Student: The site on ClpS, the bacterial ATP-dependent Clp protease adapter protein, is a mostly helical surface where greasy methionines lie among acidic, basic and amide side chains. How can an antibody Fv suit that mixture?

The target is: MSKDSAKHSAIFHSIAGHAGDDDWDQSHGDEDYDDGLAVEEDKPKLKPPRQYKVMVMNDDYTPMEFVVQVLMTFFAMDNAKATRVMMSVHTKGRGICGTFSHEIAETKVDQVNEFSRINQHPLMCTMEEA

The starting antibody is: VH: QVQLVQSGAEVKKPGASVKVSCKASGYTFTDHFIHWVRQAPGQGLEWMGYIDPNFGLIKYAQNFQDRVTMTRDTSISTAYMELSRLRSDDTAVYYCARFEFRRNGMKFDYWGQGTTVTVSS VL: DIVMSQSPSSLSASVGDRVTITCKSSQSIYDSDIDQNLLAWYQQKPGKSPKLLIYWASNLESGVPDRFSGSGSGTDFTLTISSLQPEDFATYYCQQLYDGFTFGQGTKLEIK

The two are predicted to dock like this:
Amino acid sequence: MSKDSAKHSAIFHSIAGHAGDDDWDQSHGDEDYDDGLAVEEDKPKLKPPRQYKVMVMNDDYTPMEFVVQVLMTFFAMDNAKATRVMMSVHTKGRGICGTFSHEIAETKVDQVNEFSRINQHPLMCTMEEA
Amino acid sequence: QVQLVQSGAEVKKPGASVKVSCKASGYTFTDHFIHWVRQAPGQGLEWMGYIDPNFGLIKYAQNFQDRVTMTRDTSISTAYMELSRLRSDDTAVYYCARFEFRRNGMKFDYWGQGTTVTVSS
Amino acid sequence: DIVMSQSPSSLSASVGDRVTITCKSSQSIYDSDIDQNLLAWYQQKPGKSPKLLIYWASNLESGVPDRFSGSGSGTDFTLTISSLQPEDFATYYCQQLYDGFTFGQGTKLEIK
Repeated sequence: MSKDSAKHSAIFHSIAGHAGDDDWDQSHGDEDYDDGLAVEEDKPKLKPPRQYKVMVMNDDYTPMEFVVQVLMTFFAMDNAKATRVMMSVHTKGRGICGTFSHEIAETKVDQVNEFSRINQHPLMCTMEEA
Repeated sequence: QVQLVQSGAEVKKPGASVKVSCKASGYTFTDHFIHWVRQAPGQGLEWMGYIDPNFGLIKYAQNFQDRVTMTRDTSISTAYMELSRLRSDDTAVYYCARFEFRRNGMKFDYWGQGTTVTVSS
Repeated sequence: DIVMSQSPSSLSASVGDRVTITCKSSQSIYDSDIDQNLLAWYQQKPGKSPKLLIYWASNLESGVPDRFSGSGSGTDFTLTISSLQPEDFATYYCQQLYDGFTFGQGTKLEIK
């Protein structure tokens, strides 16, 4: 039970408005704490977005050619690289597909898992913070 | 017994097109990519591109990008390479090759017999 | 694009000789995740299609005589024929399969 942004929809937390911070309007500057009431710096610091690795996991049933196709289709790999990554799934138990911002990583995971279900393969795609 | 059997020799004029076929047998056609490689007289091997027969994924070598089309017909286990706007320097033997990527590495393990295409006025 | 350079372009040798052919890639073709060098060697006789000899730089393809061997790592690779036989006179090609599928220009091995 991951709880992070566990509130997923099919499109996952439409951060259509952003992760909620960037559009924030400034609050009142008039508050009752200290006279140097700088509002706590309300604007978030502009940090680089957190990055997430997207991976496909080994299993005994998904055909190798399907894994290659997933890597080429959803991660823009050419056939040589896709084949090498597919082979690393066999040797290391997982294959790194790429590193992305949170929203893009979630979209990739959903696309791959949906594509696998439609094609009746148990291939699992997951993500973790890089 | 894996075999790739190609269509016969062709003589073409400049500006024409040629379509070479490669019929696979002895294995499941959709399990392996088919690559195309050509060889001009007295020259080395030049990679042209590939097709995934299962999903139709293709990639063409940059030098051929605007003139080559690779297709397949899975019902007859056959891949095709068509080269258009032929020039005299397209005179070559054209090979199909099976890309093996499963258990035993990455390699072109079986090749067709080659199709000679001669482009002359 | 990864460029593959073979040397020599041609050589003459006698039956029984030990022959070495080299192949250099313009960048490393070693993949650390699978611990393999993505290089293949092919033999081609006149009028025939290429025949696979070696894959992953050093693995002998089934049915290929054990006088053929491959070695090397990273960017520098060697095909060795330990005792040349009459049927070994051919042209030899290396191929990288790391990023793309490019071939070396070939090495023609002729009878002396």

Tutor: Every structure, gain, loss and neutral result here is a computational estimate, not a measurement. Antibody residues are marked HC or LC for heavy or light chain, and all others belong to ClpS. Numbering runs sequentially along each chain. Each mutant is built on and compared with the reference, the best design so far.

Student: Does HC F55N hold the target more tightly?

Tutor: Seemingly not; its predicted grip loosens sharply. In CDR-H2, HC F55 rests against Q69. The mutant has no reliable modelled placement, so I can only infer that a small amide cannot replace the ring's broad surface.

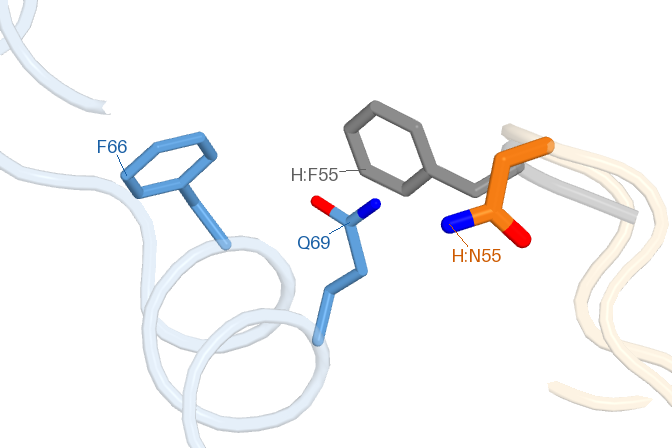
HC F55N near target F66 and Q69, with the old side chain gray, the new one orange and target residues blue. Only one of the repeated predictions is pictured each time, with dashes for its possible hydrogen bonds; the description keeps to bonds found in a majority of the models.

Student: Is HC R102D a gain, a loss or neutral?

Tutor: A predicted gain, making it the reference. The CDR-H3 arginine lies against M64 and forms a salt bridge with E65. Aspartate only grazes S2, K3, M64 and M87, while HC D52 gains a hydrogen bond to Q69. Perhaps accommodating the long arginine costs more than its bridge repays.

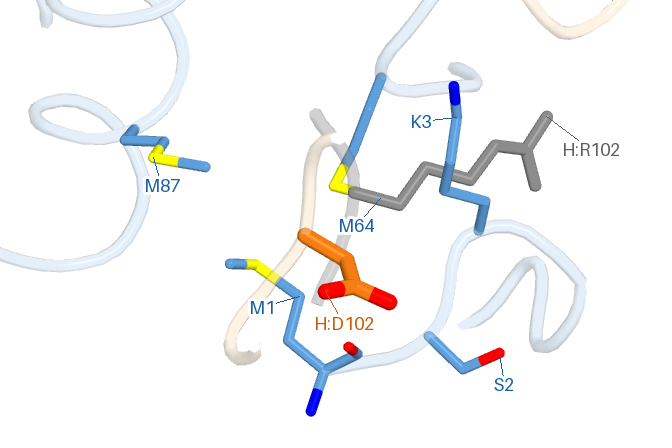
HC R102D with target M1, S2, K3, M64 and M87.

Student: Does LC L38I damage the interface?

Tutor: No, predicted binding holds, and the reference stays. Either isomer meets R84 from CDR-L1. The antibody shifts, losing hydrogen bonds to Q69 and D78 and a salt bridge to K92 at little apparent cost.

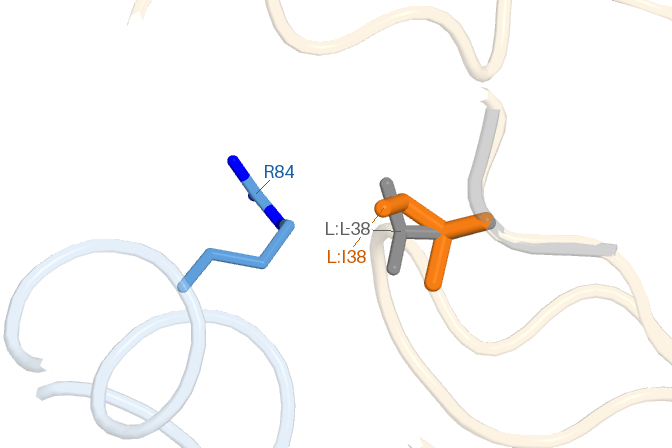
LC L38I with target R84.

Student: How would you characterise HC M106Y/LC Y98E?

Tutor: Very unfavourable: predicted binding suffers, with no dependable pose. HC M106 in CDR-H3 nestles among A80, T83, R84 and M87, while LC Y98 in CDR-L3 lies against R84 and makes a backbone hydrogen bond to it. Either a rigid ring replacing flexible methionine or the loss of tyrosine's surface could be responsible.

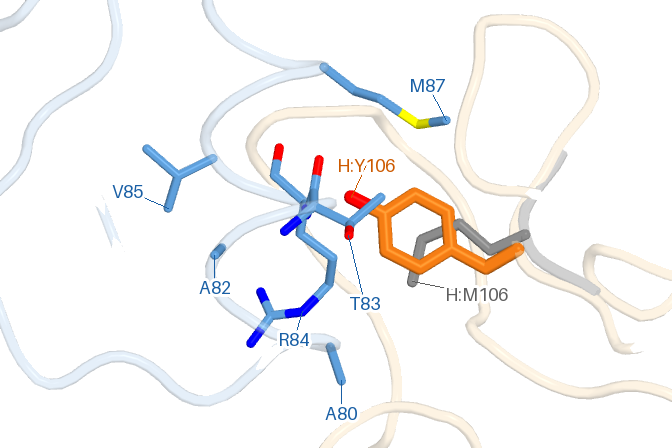
HC M106Y with target A80, A82, T83, R84, V85 and M87.

Student: Does HC H32Y/LC G100W tighten the grip?

Tutor: Seemingly not; the modelled grip is far looser and the placement uncertain. HC H32 in CDR-H1 only brushes K3, and LC G100 in CDR-L3 makes a backbone hydrogen bond to D78. Tryptophan might crowd that loop, but the changes are not separated.

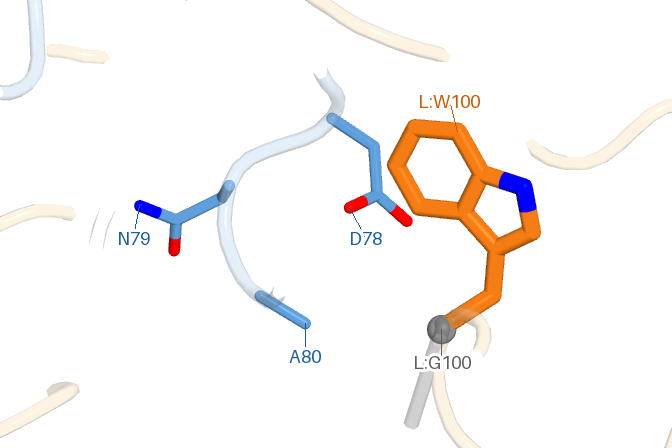
LC G100W with target D78, N79 and A80.

Student: Gain, loss or neutral for HC D31K/K59N?

Tutor: A predicted loss. In CDR-H1, lysine turns a repulsion with E65 into a salt bridge. In CDR-H2, asparagine gives up packing and a salt bridge with D78, scarcely reaching it. The bridge surrendered may matter more than the one acquired.

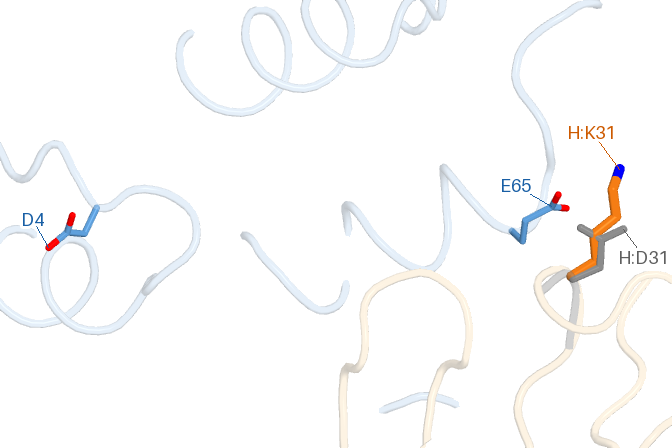
HC D31K with target D4 and E65.

Student: Can you tell me whether HC D31I/L57N harms the interface?

Tutor: Yes, binding is expected to suffer badly. Isoleucine keeps contact with E65 without the repulsion, but asparagine loses the CDR-H2 leucine's hold on Q69 and M72. LC D33 also lets go of K92. Removing nonpolar cover from M72 is a plausible cause, though not an isolated one.

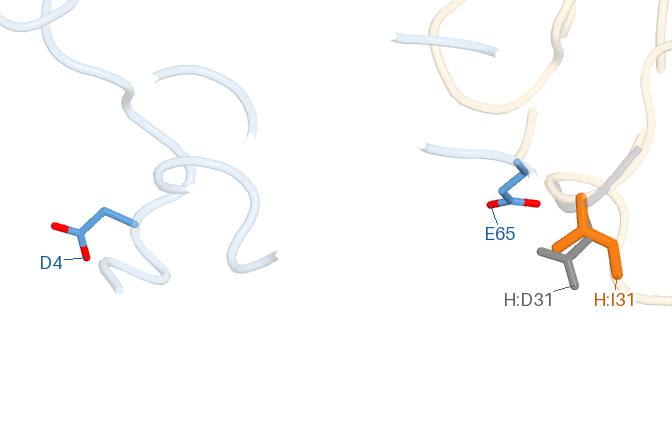
HC D31I with target D4 and E65.

Student: What is the effect of HC F33N/LC Y98F?

Tutor: Strongly unfavourable for predicted binding, with no trustworthy pose. HC F33 in CDR-H1 spans V68, M72 and N79, which asparagine would struggle to cover. The LC change keeps a ring and backbone for R84, so I suspect the HC change, without proof.

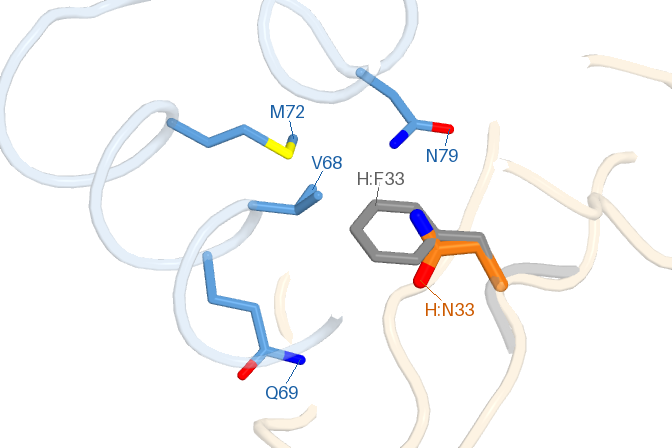
HC F33N with target V68, Q69, M72 and N79.

Student: Does LC F101Q hold on more tightly?

Tutor: Seemingly not; its computed grip stays similar, and the reference stands. The CDR-L3 ring sits on N79 and A80, whereas glutamine skims D78 and A80, and HC D52 loses its bond to Q69. This ring appears dispensable.

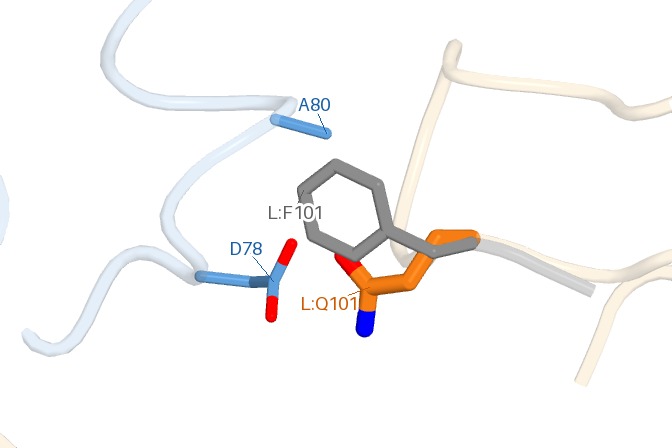
LC F101Q with target D78 and A80.

Student: How would you label HC L57I/R103P?

Tutor: A large predicted loss, with no settled placement. HC L57 covers Q69 and M72, while HC R103 in CDR-H3 has no lasting target contact. Isoleucine branches nearer the backbone and may fit poorly, or proline may distort its loop.

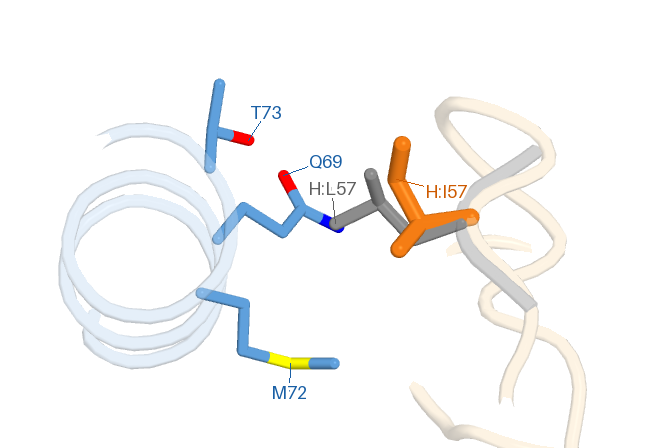
HC L57I with target Q69, M72 and T73.

Student: Does HC N54L hurt binding?

Tutor: Yes, predicted binding suffers greatly. This CDR-H2 asparagine only brushes Q69, and leucine finds no stable partner. Those contacts do not explain so large a drop; asparagine might instead support the loop's shape.

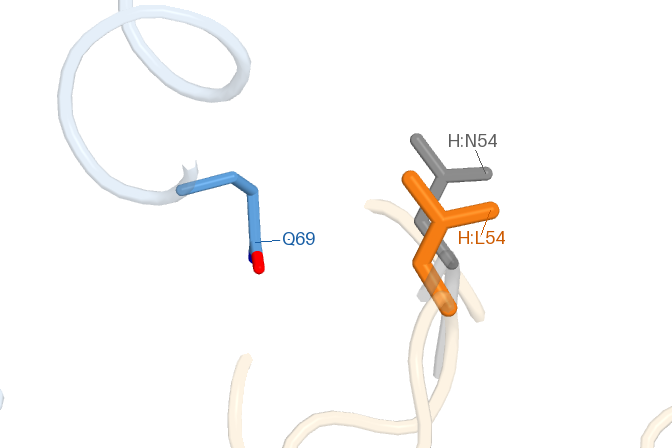
HC N54L with target Q69.

Student: How does HC N54L/LC N59T affect binding?

Tutor: Very unfavourably in the prediction, which yields no reliable pose. LC N59 in CDR-L2 has no consistent target contact. The HC change beside Q69 is damaging enough alone, and threonine evidently offers no rescue.

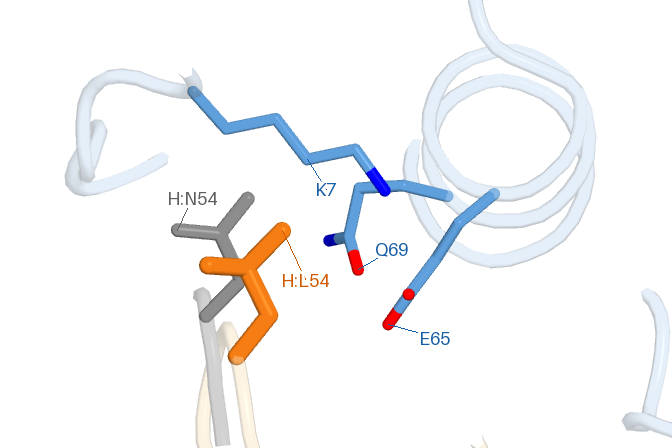
HC N54L with target K7, E65 and Q69.

Student: Does HC D31S/F101G grip more firmly?

Tutor: Seemingly yes; predicted binding improves, and this becomes the reference. Serine withdraws an acid from beside E65. Glycine gives up the CDR-H3 ring's packing on M64, E65, V68, T83, M86 and M87, just grazing T83 and M86. HC D102 now settles against M64, while the HC D52 bond to Q69 and the LC D33 bridge to K92 disappear. Relief of repulsion or crowding could explain the gain, but neither change earns sole credit.

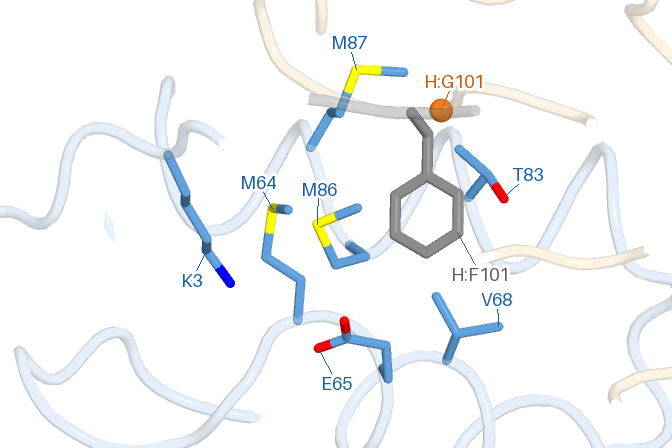
HC F101G with target K3, M64, E65, V68, T83, M86 and M87.

Student: Is HC M106W a gain, a loss or neutral?

Tutor: A large computed loss. Tryptophan keeps R84 and M87 but loses methionine's contacts with A80 and T83, and the antibody sits differently. A slim, flexible chain probably fits this helix better than a bulky ring, consistent with the earlier mutant containing HC M106Y.

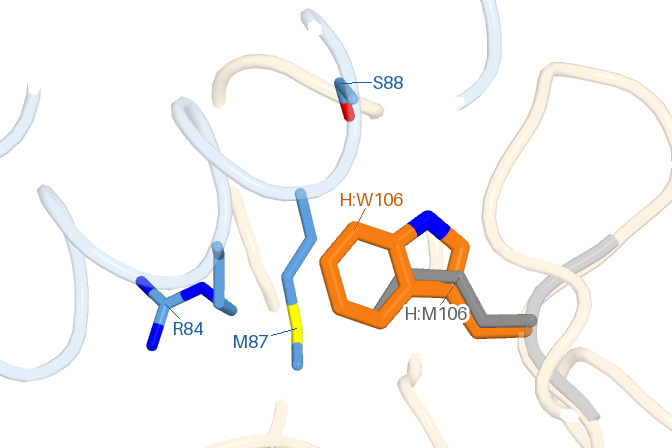
HC M106W with target R84, M87 and S88.

Student: Would HC D102G/LC L38I damage the interface?

Tutor: No, predicted binding benefits, and both changes enter the reference. Glycine trades aspartate's packing on M64 for a faint touch on M87, and isoleucine still meets R84. The pose shifts, and HC H35 loses a hydrogen bond to N79. The contacts do not explain the gain. LC L38I alone is neutral, hinting that a freer CDR-H3 helps, but that comparison uses an earlier reference.

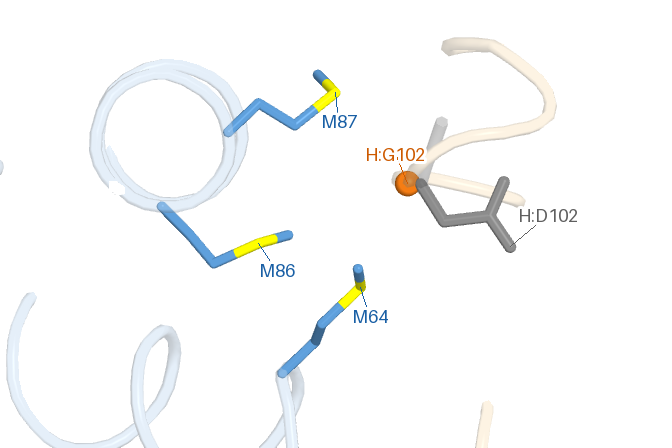
HC D102G with target M64, M86 and M87.

Student: How would you characterise HC G56A/I58F?

Tutor: Neutral: predicted binding is essentially unaltered, so neither change is kept. These CDR-H2 positions make no persistent target contact before or after. The antibody shifts and regains the HC H35 bond to N79 without evident benefit.

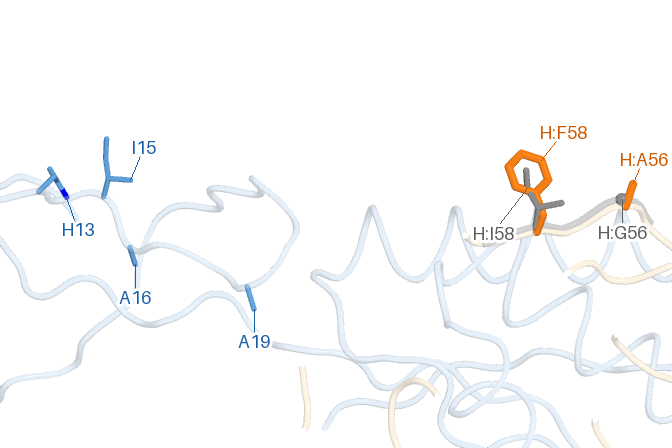
HC G56A/I58F with target H13, I15, A16 and A19.

Student: Which design is best overall?

Tutor: The one carrying HC D31S/F101G/R102G and LC L38I. Its predicted binding is far better than the start's, and its interface is confidently modelled.

Its sequence is: VH: QVQLVQSGAEVKKPGASVKVSCKASGYTFTSHFIHWVRQAPGQGLEWMGYIDPNFGLIKYAQNFQDRVTMTRDTSISTAYMELSRLRSDDTAVYYCARFEGGRNGMKFDYWGQGTTVTVSS VL: DIVMSQSPSSLSASVGDRVTITCKSSQSIYDSDIDQNILAWYQQKPGKSPKLLIYWASNLESGVPDRFSGSGSGTDFTLTISSLQPEDFATYYCQQLYDGFTFGQGTKLEIK

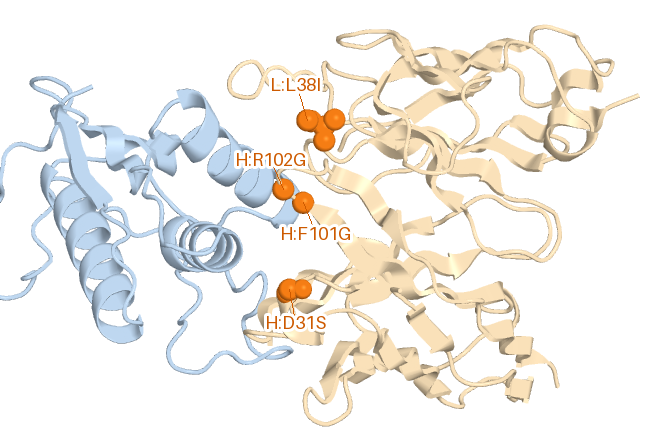
The final complex, with ClpS pale blue, the antibody pale orange and side chains differing from the start as orange spheres.

Student: What does this target want from a binder?

Tutor: The predictions favour aromatic and nonpolar cover over Q69, M72, N79 and T83, supplied by HC F33, HC Y50, HC F55, HC L57 and HC F99. They favour flexible HC M106 among A80, T83, R84 and M87, with LC I34 and LC W56 also covering M87, and LC I38 and LC Y98 against R84. Opposite charges pair HC K59 with D78 and LC D31 with R84.

They also favour small, uncharged residues at HC 31, HC 101 and HC 102, though each arrives in a paired change. They argue against bulky rings at HC 106, small amides in place of the HC residues covering Q69 and M72, and leucine in place of HC N54, however slight that asparagine's contact appears.